# Nanobody edits at an interface with SpoVG

The target is SpoVG, a putative bacterial septation protein; the sequence used may be a single domain of it. The binding site spans several strands, neighbouring loops and part of a helix. The binder is a 122-residue nanobody with three binding loops, CDR1 to CDR3.

Target sequence: MEITEIRIHLRNEERLKAFATVTFDNTFVVHNMKIVNGNKGLIVCMPSRKIKDGTYKDIAHPITNEFRSKLENAVIKEYEKALKEQGSSAAAQKK

Starting binder: QVQLQESGGGLVQAGGSLRLSCAKSGRISYISSVGWFRQAPGKEREFVAAITRSGFETNYADSVKGRFTILRDKGMNTAYLQMNSLEPEDTAVYYCAAYGIDSDSTEYEDFWGQGTQVTVSS

Modelled complex:
């Protein structure tokens, strides 16, 4: 299974950094993944829904630890790229 | 059985506070969400609160809104229920429940703790 496109929608909040949409094998898409700043670094969270008992369950997720890591790393890389593009004018000021 | 363990229950006077903790065992490799439930004597088990791994989706029963706060640490190793302004009607056994992956599984499962007693005296 190949990650073929990642779209980042920046939120610029302290904890909620962005949403991500990920396309697999040019044929399947998952919307509403989140990139959040935890107290100890960025985490990537799967889309979830509230179920009948009031709790939440992921509606799409990796089923192997290897692919979970691959997906999370790819999403974080694309997020960092989007930040770099957003901040290009600010970087000149720091020099 | 020992996959989730609650702690922090006890006896408290009305108006007081308690913080419940729910710790996962190493057998649970990933948790996507946590919930708290409670069961008072002679009543059905009822929903109290839930939170997702991201922390941005929370849900509370109407009876506890504004008094209880569900919290979690990074990675969901521990979840908490901060209970303020406790009332005698909050007396119950409180259960932690998690939706996650056992280290030997590829599918999400529901895990339950054994429960911790909370008693609120008037």
């Amino acid at each position: 299974m190949e990650i073929t496109e990642i779209r980042i929608h920046l939120r610029n909040e302290e904890r909620l950094k962005a949403f991500a949409t990920v396309t697999f094998d040019n044929t399947f898409v998952v919307h509403n993944m989140k990139i959040v700043n935890g107290n100890k670094g960025l985490i990537v969270c799967m889309p979830s829904r509230k179920i009948k008992d009031g709790t939440y369950k992921d509606i799409a997720h990796p089923i192997t630890n290897e692919f979970r890591s691959k997906l999370e790393n790819a999403v974080i890389k694309e997020y960092e790229k989007a930040l770099k593009e957003q901040g290009s004018s600010a970087a000149a000021q720091k020099k | 059985q020992v996959q989730l363990q609650e702690s922090g229950g006890g006896l408290v006077q009305a108006g007081g506070s308690l913080r419940l903790s729910c710790a996962k065992s190493g057998r649970i490799s990933y948790i996507s969400s946590v919930g708290w439930f409670r069961q008072a004597p002679g009543k059905e088990r009822e929903f109290v609160a839930a939170i997702t791994r991201s922390g941005f989706e929370t849900n509370y029963a109407d009876s506890v809104k504004g008094r209880f706060t569900i919290l979690r640490d990074k990675g969901m190793n521990t979840a908490y229920l901060q209970m303020n302004s406790l009332e005698p009607e909050d007396t119950a056994v409180y259960y932690c429940a998690a939706y996650g992956i056992d280290s030997d599984s590829t599918e999400y499962e529901d895990f339950w703790g054994q429960g911790t007693q909370v008693t609120v005296s008037s």

All structures and outcomes here are computational predictions, not measurements. Residues are numbered sequentially along each chain, without an antibody numbering scheme. Edits are always to the binder, and each variant is built on and compared with the current lead, initially the starting binder.

## Ala50 to Val

Ala50 in CDR2 rests against target Thr55 and Tyr56. The variant's affinity is estimated to be lower than the current lead's, and it is set aside. Valine keeps both contacts, but binder Ser33 and Asn59 stop packing on Tyr56, and binder Thr58 loses its backbone hydrogen bond to it. The branched side chain probably crowds a close fit.

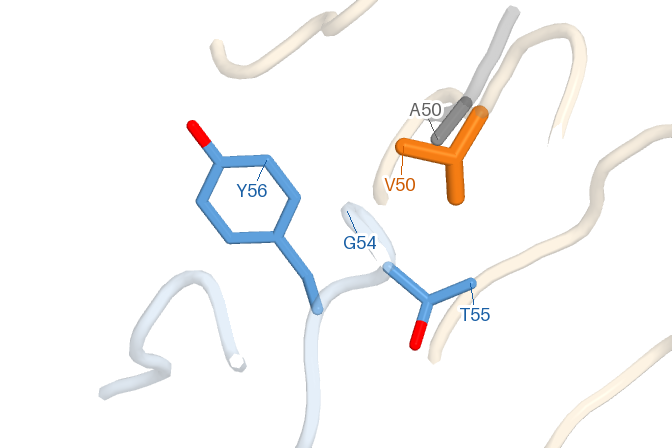
Ala50 to Val beside target Gly54, Thr55 and Tyr56, with the old side chain gray, the new one orange and target residues blue. In every panel, a dashed line is a polar contact in that particular model; some don't hold up in repeat predictions, and the text doesn't count them.

## Ser33 to Val and Tyr108 to Phe

Ser33 in CDR1 packs on target Tyr56 and hydrogen-bonds to its backbone. Tyr108 in CDR3 hydrogen-bonds to target Asp58 and packs on Asp58 and His61. Introducing both edits is predicted to lower binding sharply, and neither is kept. No reliable bound arrangement emerges. Each edit removes a hydroxyl, so either could be responsible.

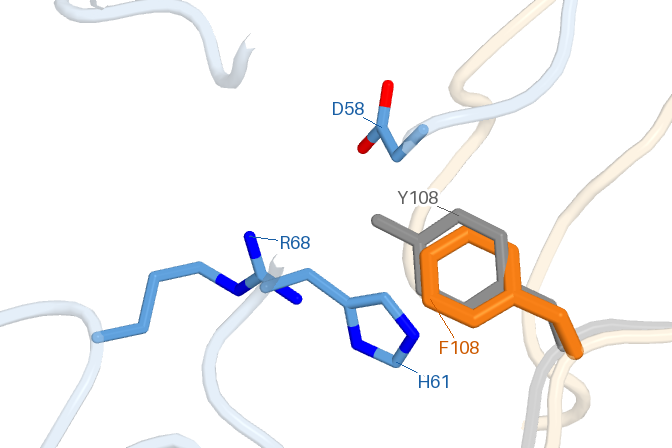
Tyr108 to Phe, laid onto the earlier design's pose, with target Asp58, His61 and Arg68.

## Ser32 to Gly and Tyr108 to Arg

The binder is changed at Ser32 in CDR1, which grazes target Asp58, and at Tyr108, which contacts Asp58 and His61. No net effect on binding is predicted, and the current lead stands. Gly32 has no stable contact, while Arg108 forms a salt bridge with Asp58 and packs on His61, plausibly substituting for tyrosine. Binder Glu57 loses its salt bridge to target Lys34.

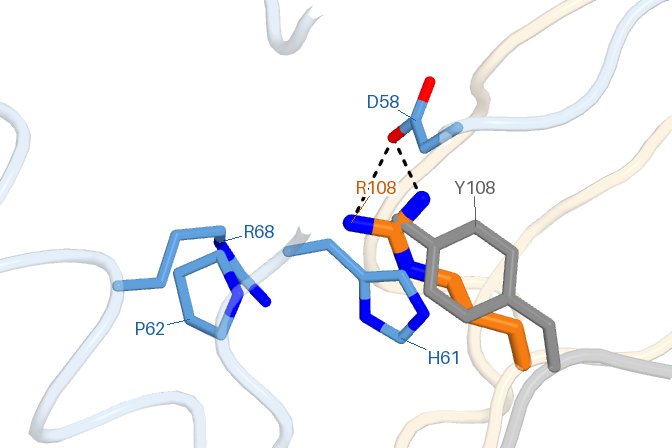
Tyr108 to Arg with target Asp58, His61, Pro62 and Arg68.

## Phe56 to Leu

Binder Phe56 in CDR2 lies against target Arg15, Leu16 and Val36. With leucine, the binder is expected to bind more tightly, and this variant becomes the current lead. Leu56 retains Arg15 and Leu16 but gives up Val36, while binder Gly55 gains a backbone hydrogen bond to Arg15. The smaller hydrophobic group may let the loop settle closer.

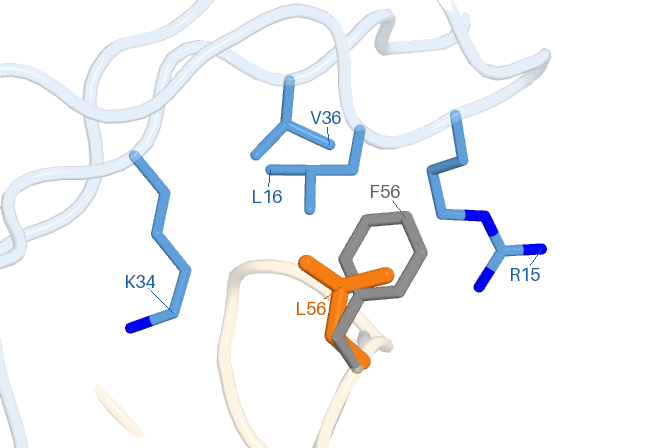
Phe56 to Leu with target Arg15, Leu16, Lys34 and Val36.

## Glu57 to Tyr and Tyr99 to Asp

Glu57 in CDR2 pairs with target Lys34 and packs on target Tyr56; Tyr99 in CDR3 packs on target Lys57. If both edits are made, binding is likely to be far poorer, so they are dropped. The complex cannot be modelled with confidence, and the effects of the two edits cannot be separated.

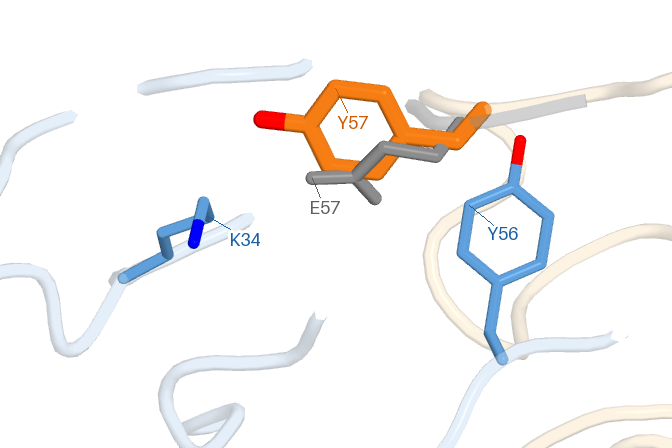
Glu57 to Tyr with target Lys34 and Tyr56.

## Ser33 to Val

Ser33, which hydrogen-bonds to the backbone of target Tyr56, now changes alone. Due to this edit, the predicted interaction is severely undermined, and serine stays. Valine still packs on Tyr56 but cannot supply the hydrogen bond, and framework Phe37 loses contact with target Thr55. A small polar side chain appears important here, and this edit could account for much of the earlier loss alongside Phe108.

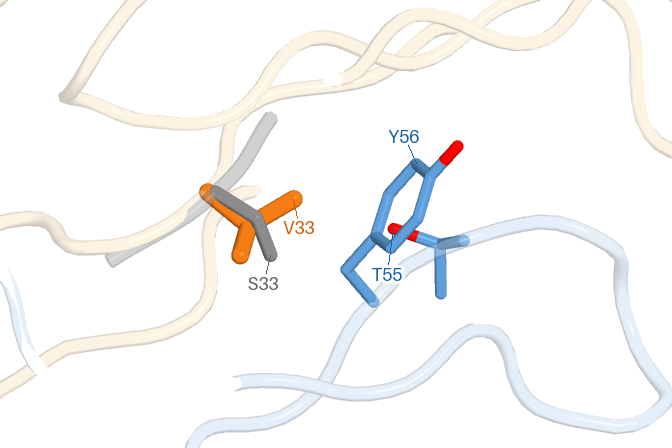
Ser33 to Val with target Thr55 and Tyr56.

## Ala50 to Val and Ser105 to Gly

Ala50 sits against target Thr55 and Tyr56, whereas Ser105 in CDR3 has no lasting target contact. The variant's affinity is estimated to be far below the current lead's, and it is discarded. Gly105 only brushes target Ile63. Binder Thr58 and Asn59 again lose contacts with Tyr56, and the Gly55 bond to target Arg15 disappears. The repeated pattern suggests crowding by valine, though glycine may contribute.

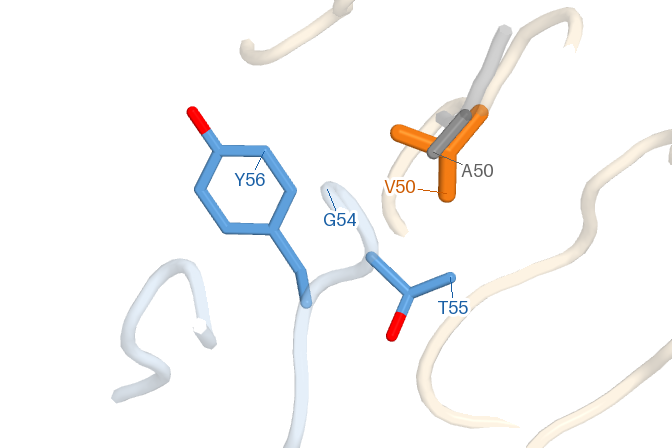
Ala50 to Val with target Gly54, Thr55 and Tyr56.

## Ser54 to Trp

Ser54 in CDR2 packs on target Cys45. Introducing tryptophan is predicted to lower binding greatly, and the edit is not retained. Trp54 reaches target Val36, Gly38, Asn39 and Ile43 and makes a backbone hydrogen bond to Arg15. However, the Cys45 contact goes, binder Phe47 leaves target Thr55, and binder Glu57 loses its salt bridge. The bulky ring seems to gain local contact at the expense of the wider fit.

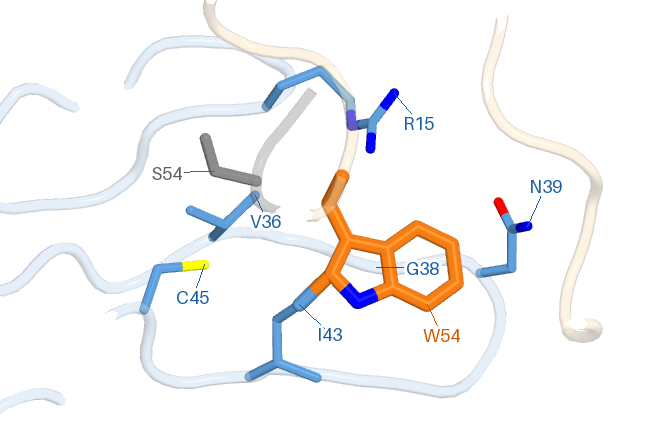
Ser54 to Trp with target Arg15, Val36, Gly38, Asn39, Ile43 and Cys45.

## Ser32 to Tyr and Glu107 to Gly

The binder is changed at Ser32, which skims target Asp58, and at Glu107 in CDR3, which has no consistent partner. A large impairment of binding is predicted, so neither edit advances. Tyr32 packs on Asp58, Gly107 grazes target Ile63, and binder Ser29 gains a hydrogen bond to target Asn65. These contacts do not explain the decline.

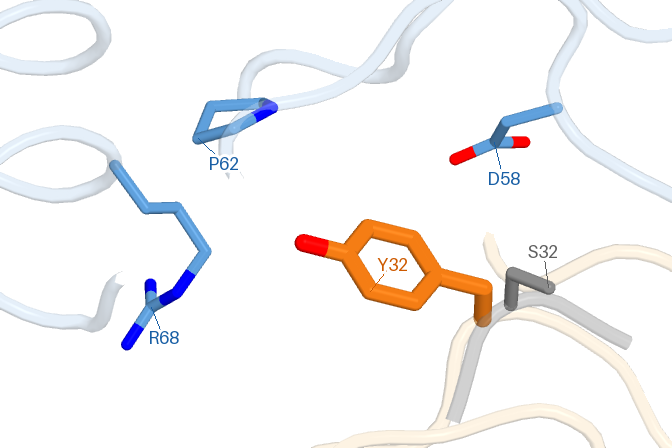
Ser32 to Tyr with target Asp58, Pro62 and Arg68.

## Asp110 to Leu

Asp110 in CDR3 forms a salt bridge with target Lys57. With leucine, the binder is expected to bind about as tightly, and the current lead is unchanged. Leu110 only skirts target Asp53, while binder Tyr99 trades Lys57 for packing on target Ile51 and Thr55 and a hydrogen bond to Asp53. This rearrangement may offset the lost charge pair.

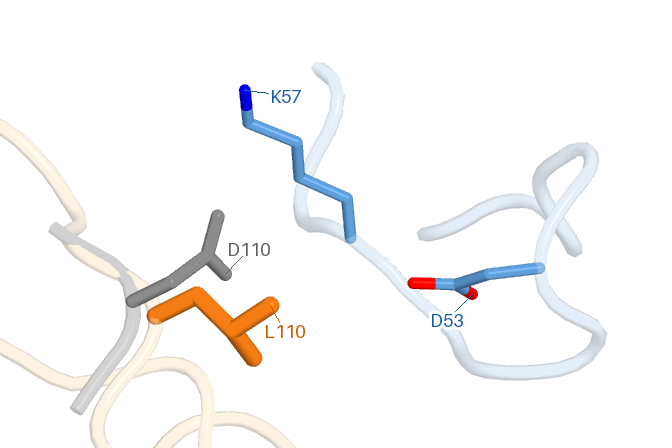
Asp110 to Leu with target Asp53 and Lys57.

## Gly35 to Asp

Gly35 in CDR1 makes only marginal contact with target Thr55. If it becomes aspartate, binding is likely to be poorer, so glycine remains. Asp35 packs on Thr55, but binder Ala50 loses that contact and binder Ser33 stops packing on target Tyr56. A carboxylate without a charged partner probably suits this confined spot badly.

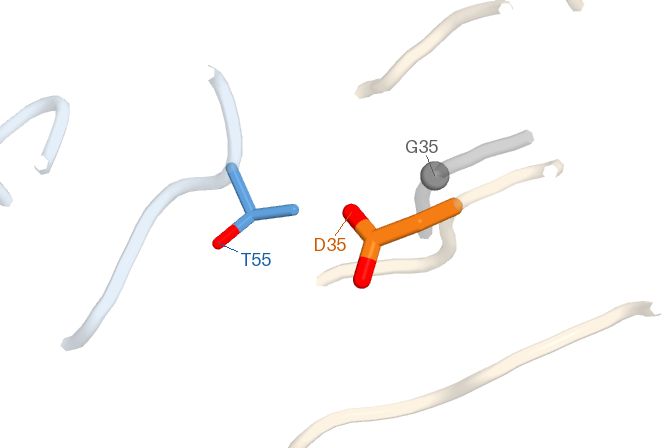
Gly35 to Asp with target Thr55.

## Thr106 to Tyr

Thr106 in CDR3 lightly touches target Ile63. Due to the edit, the modelled interaction is undermined, and the variant is left behind. Tyrosine merely brushes Ile63 and Asn65 of the target, adding bulk without firm packing. The contacts offer no clear cause for the loss.

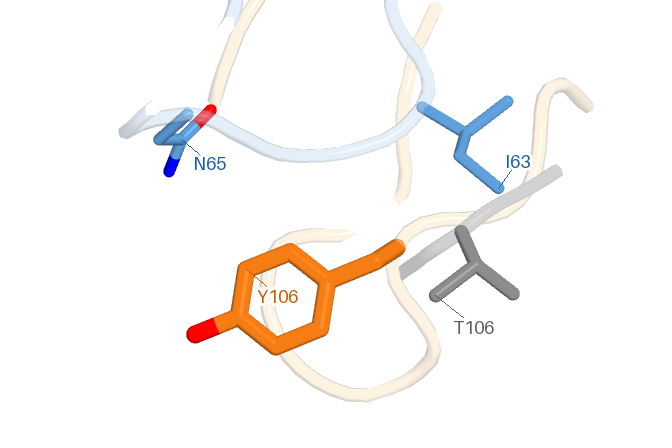
Thr106 to Tyr with target Ile63 and Asn65.

## Thr52 to Leu and Tyr99 to Asp

Thr52 in CDR2 packs on target Tyr56, and Tyr99 on target Lys57. The variant's affinity is estimated to be lower than the current lead's, and both edits are dropped. Leu52 adds contact with target Ser48 and Asp99 forms a salt bridge with Lys57, while binder Glu57 loses its own to target Lys34. Neither edit can be singled out, but a new charge pair evidently does not guarantee a gain.

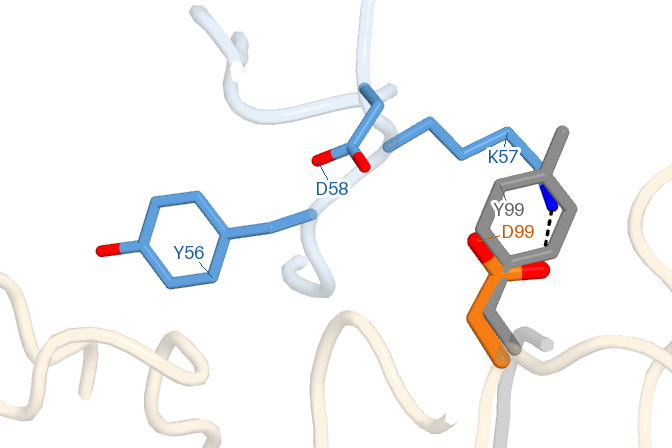
Tyr99 to Asp with target Tyr56, Lys57 and Asp58.

## Gly35 to Ser and Ile101 to Gln

Gly35 grazes target Thr55, and Ile101 in CDR3 grazes target Pro62 and Arg68. Introducing both edits is predicted to raise binding, making this the current lead. Ser35 remains marginal, whereas Gln101 hydrogen-bonds to Arg68 and the backbone of target Ile63. Binder Tyr108 also gains a hydrogen bond to Arg68. This polar network is a plausible cause, though this variant cannot apportion credit.

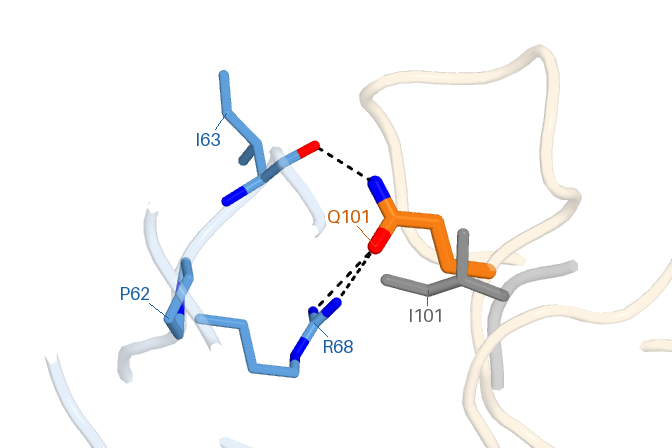
Ile101 to Gln with target Pro62, Ile63 and Arg68.

## Glu57 to Arg

The binder is changed at Glu57, which pairs with target Lys34 and rests on target Tyr56. The predicted result is impaired binding, and glutamate is retained. Arg57 still packs on Tyr56 and hydrogen-bonds to target Ser48, but it brings positive charge close to Lys34. Repulsion probably outweighs the new bonding.

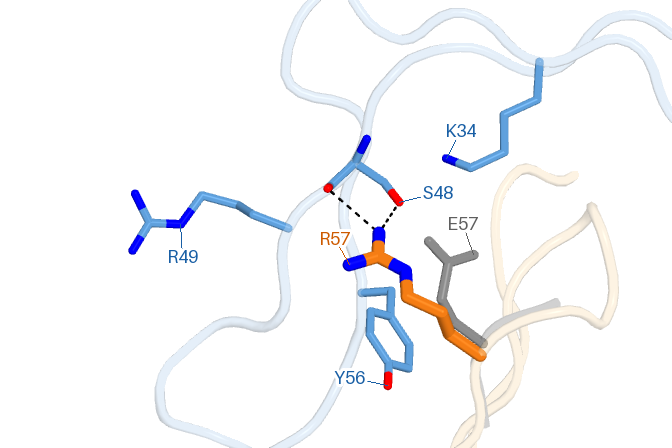
Glu57 to Arg with target Lys34, Ser48, Arg49 and Tyr56.

## Tyr99 to Lys

Tyr99 lies against target Lys57. With lysine, the binder is expected to bind more tightly, and the variant takes over as the current lead. Lys99 packs on target Tyr56 as well as Lys57, and binder Leu56 gains contact with target Lys34. Binder Glu57 and Asp110 both lose their salt bridges, which suggests that the fit of the long, flexible side chain matters more than those pairs.

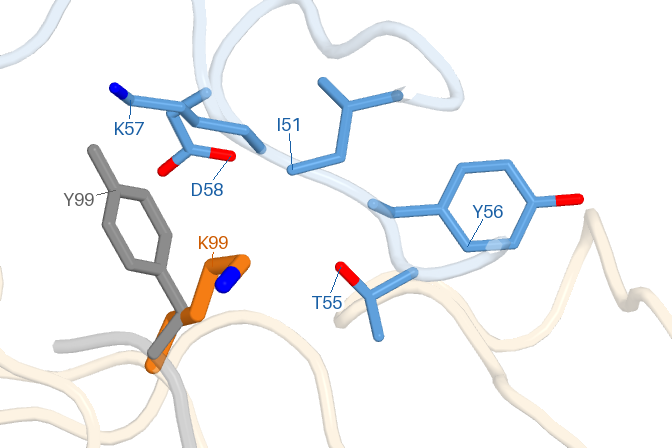
Tyr99 to Lys with target Ile51, Thr55, Tyr56, Lys57 and Asp58.

## Gln101 to Ile

Gln101 hydrogen-bonds to target Arg68 and the Ile63 backbone. If it reverts to isoleucine, binding is likely to be poorer, so glutamine stays. Ile101 only brushes target Pro62 and Arg68, and binder Tyr108 loses its bond to Arg68. Because Ser35 is still present, the reversal isolates a benefit of glutamine, probably from its amide group.

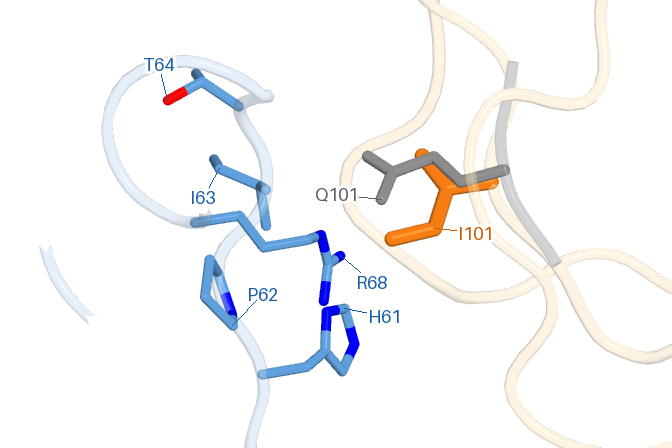
Gln101 to Ile with target His61, Pro62, Ile63, Thr64 and Arg68.

## Ser29 to Arg and Ser32 to Gly

In CDR1, Ser29 and Ser32 make faint contact with target Asn65 and Asp58, respectively. Due to these edits, the predicted interaction is reinforced, and both are carried forward. Arg29 packs on and hydrogen-bonds to Asn65, while Gly32 has no stable contact. Binder Tyr30 gains a hydrogen bond to target Arg68, Gln101 gains one to the target Pro62 backbone, and binder Asp104 meets target Thr64. Arginine's reach and glycine's flexibility may both help, but neither is tested alone.

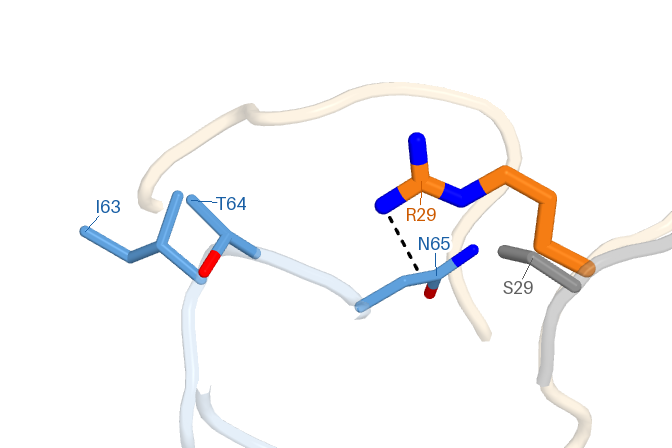
Ser29 to Arg with target Ile63, Thr64 and Asn65.

## The resulting design

The best design carries Ser29 to Arg, Ser32 to Gly, Gly35 to Ser, Phe56 to Leu, Tyr99 to Lys and Ile101 to Gln. It is predicted to bind far better than the starting binder, through a confidently modelled interface.

Final binder: QVQLQESGGGLVQAGGSLRLSCAKSGRIRYIGSVSWFRQAPGKEREFVAAITRSGLETNYADSVKGRFTILRDKGMNTAYLQMNSLEPEDTAVYYCAAKGQDSDSTEYEDFWGQGTQVTVSS

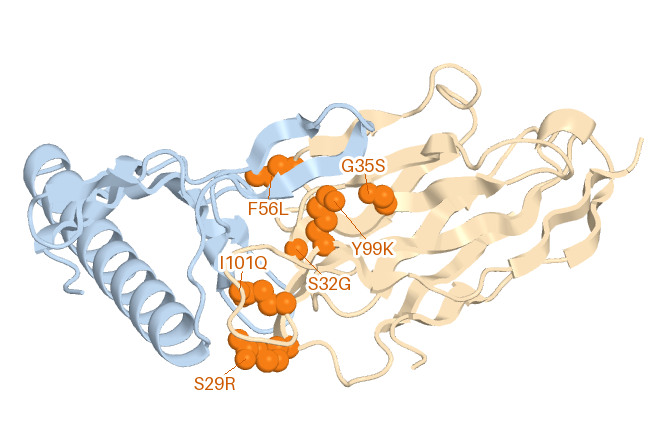
The whole final complex, with the target pale blue, the binder pale orange and side chains that differ from the start as orange spheres.

## What the target asks of a binder

The predictions favor a close fit around target Gly54 to Lys57, centred on Tyr56. On the binder, this means a small hydrogen-bonding serine at 33, a compact alanine at 50 and a long lysine at 99, with Thr52, Thr58 and Asn59 undisturbed and framework Phe37 and Phe47 against target Thr55. Near target Arg15 and Leu16, leucine is preferred to phenylalanine at binder position 56.

From target Asp58 to Arg68, the predictions favor polar side chains with reach: glutamine at 101, a partner for Asp58 at 108, and possibly arginine at 29. They disfavor valine at 33 or 50, aspartate at 35, large aromatics at 54 or 106, and arginine at 57 beside target Lys34. Individual salt bridges appear dispensable, and added contacts seem a poor trade when they disturb the fit around target Thr55 and Tyr56.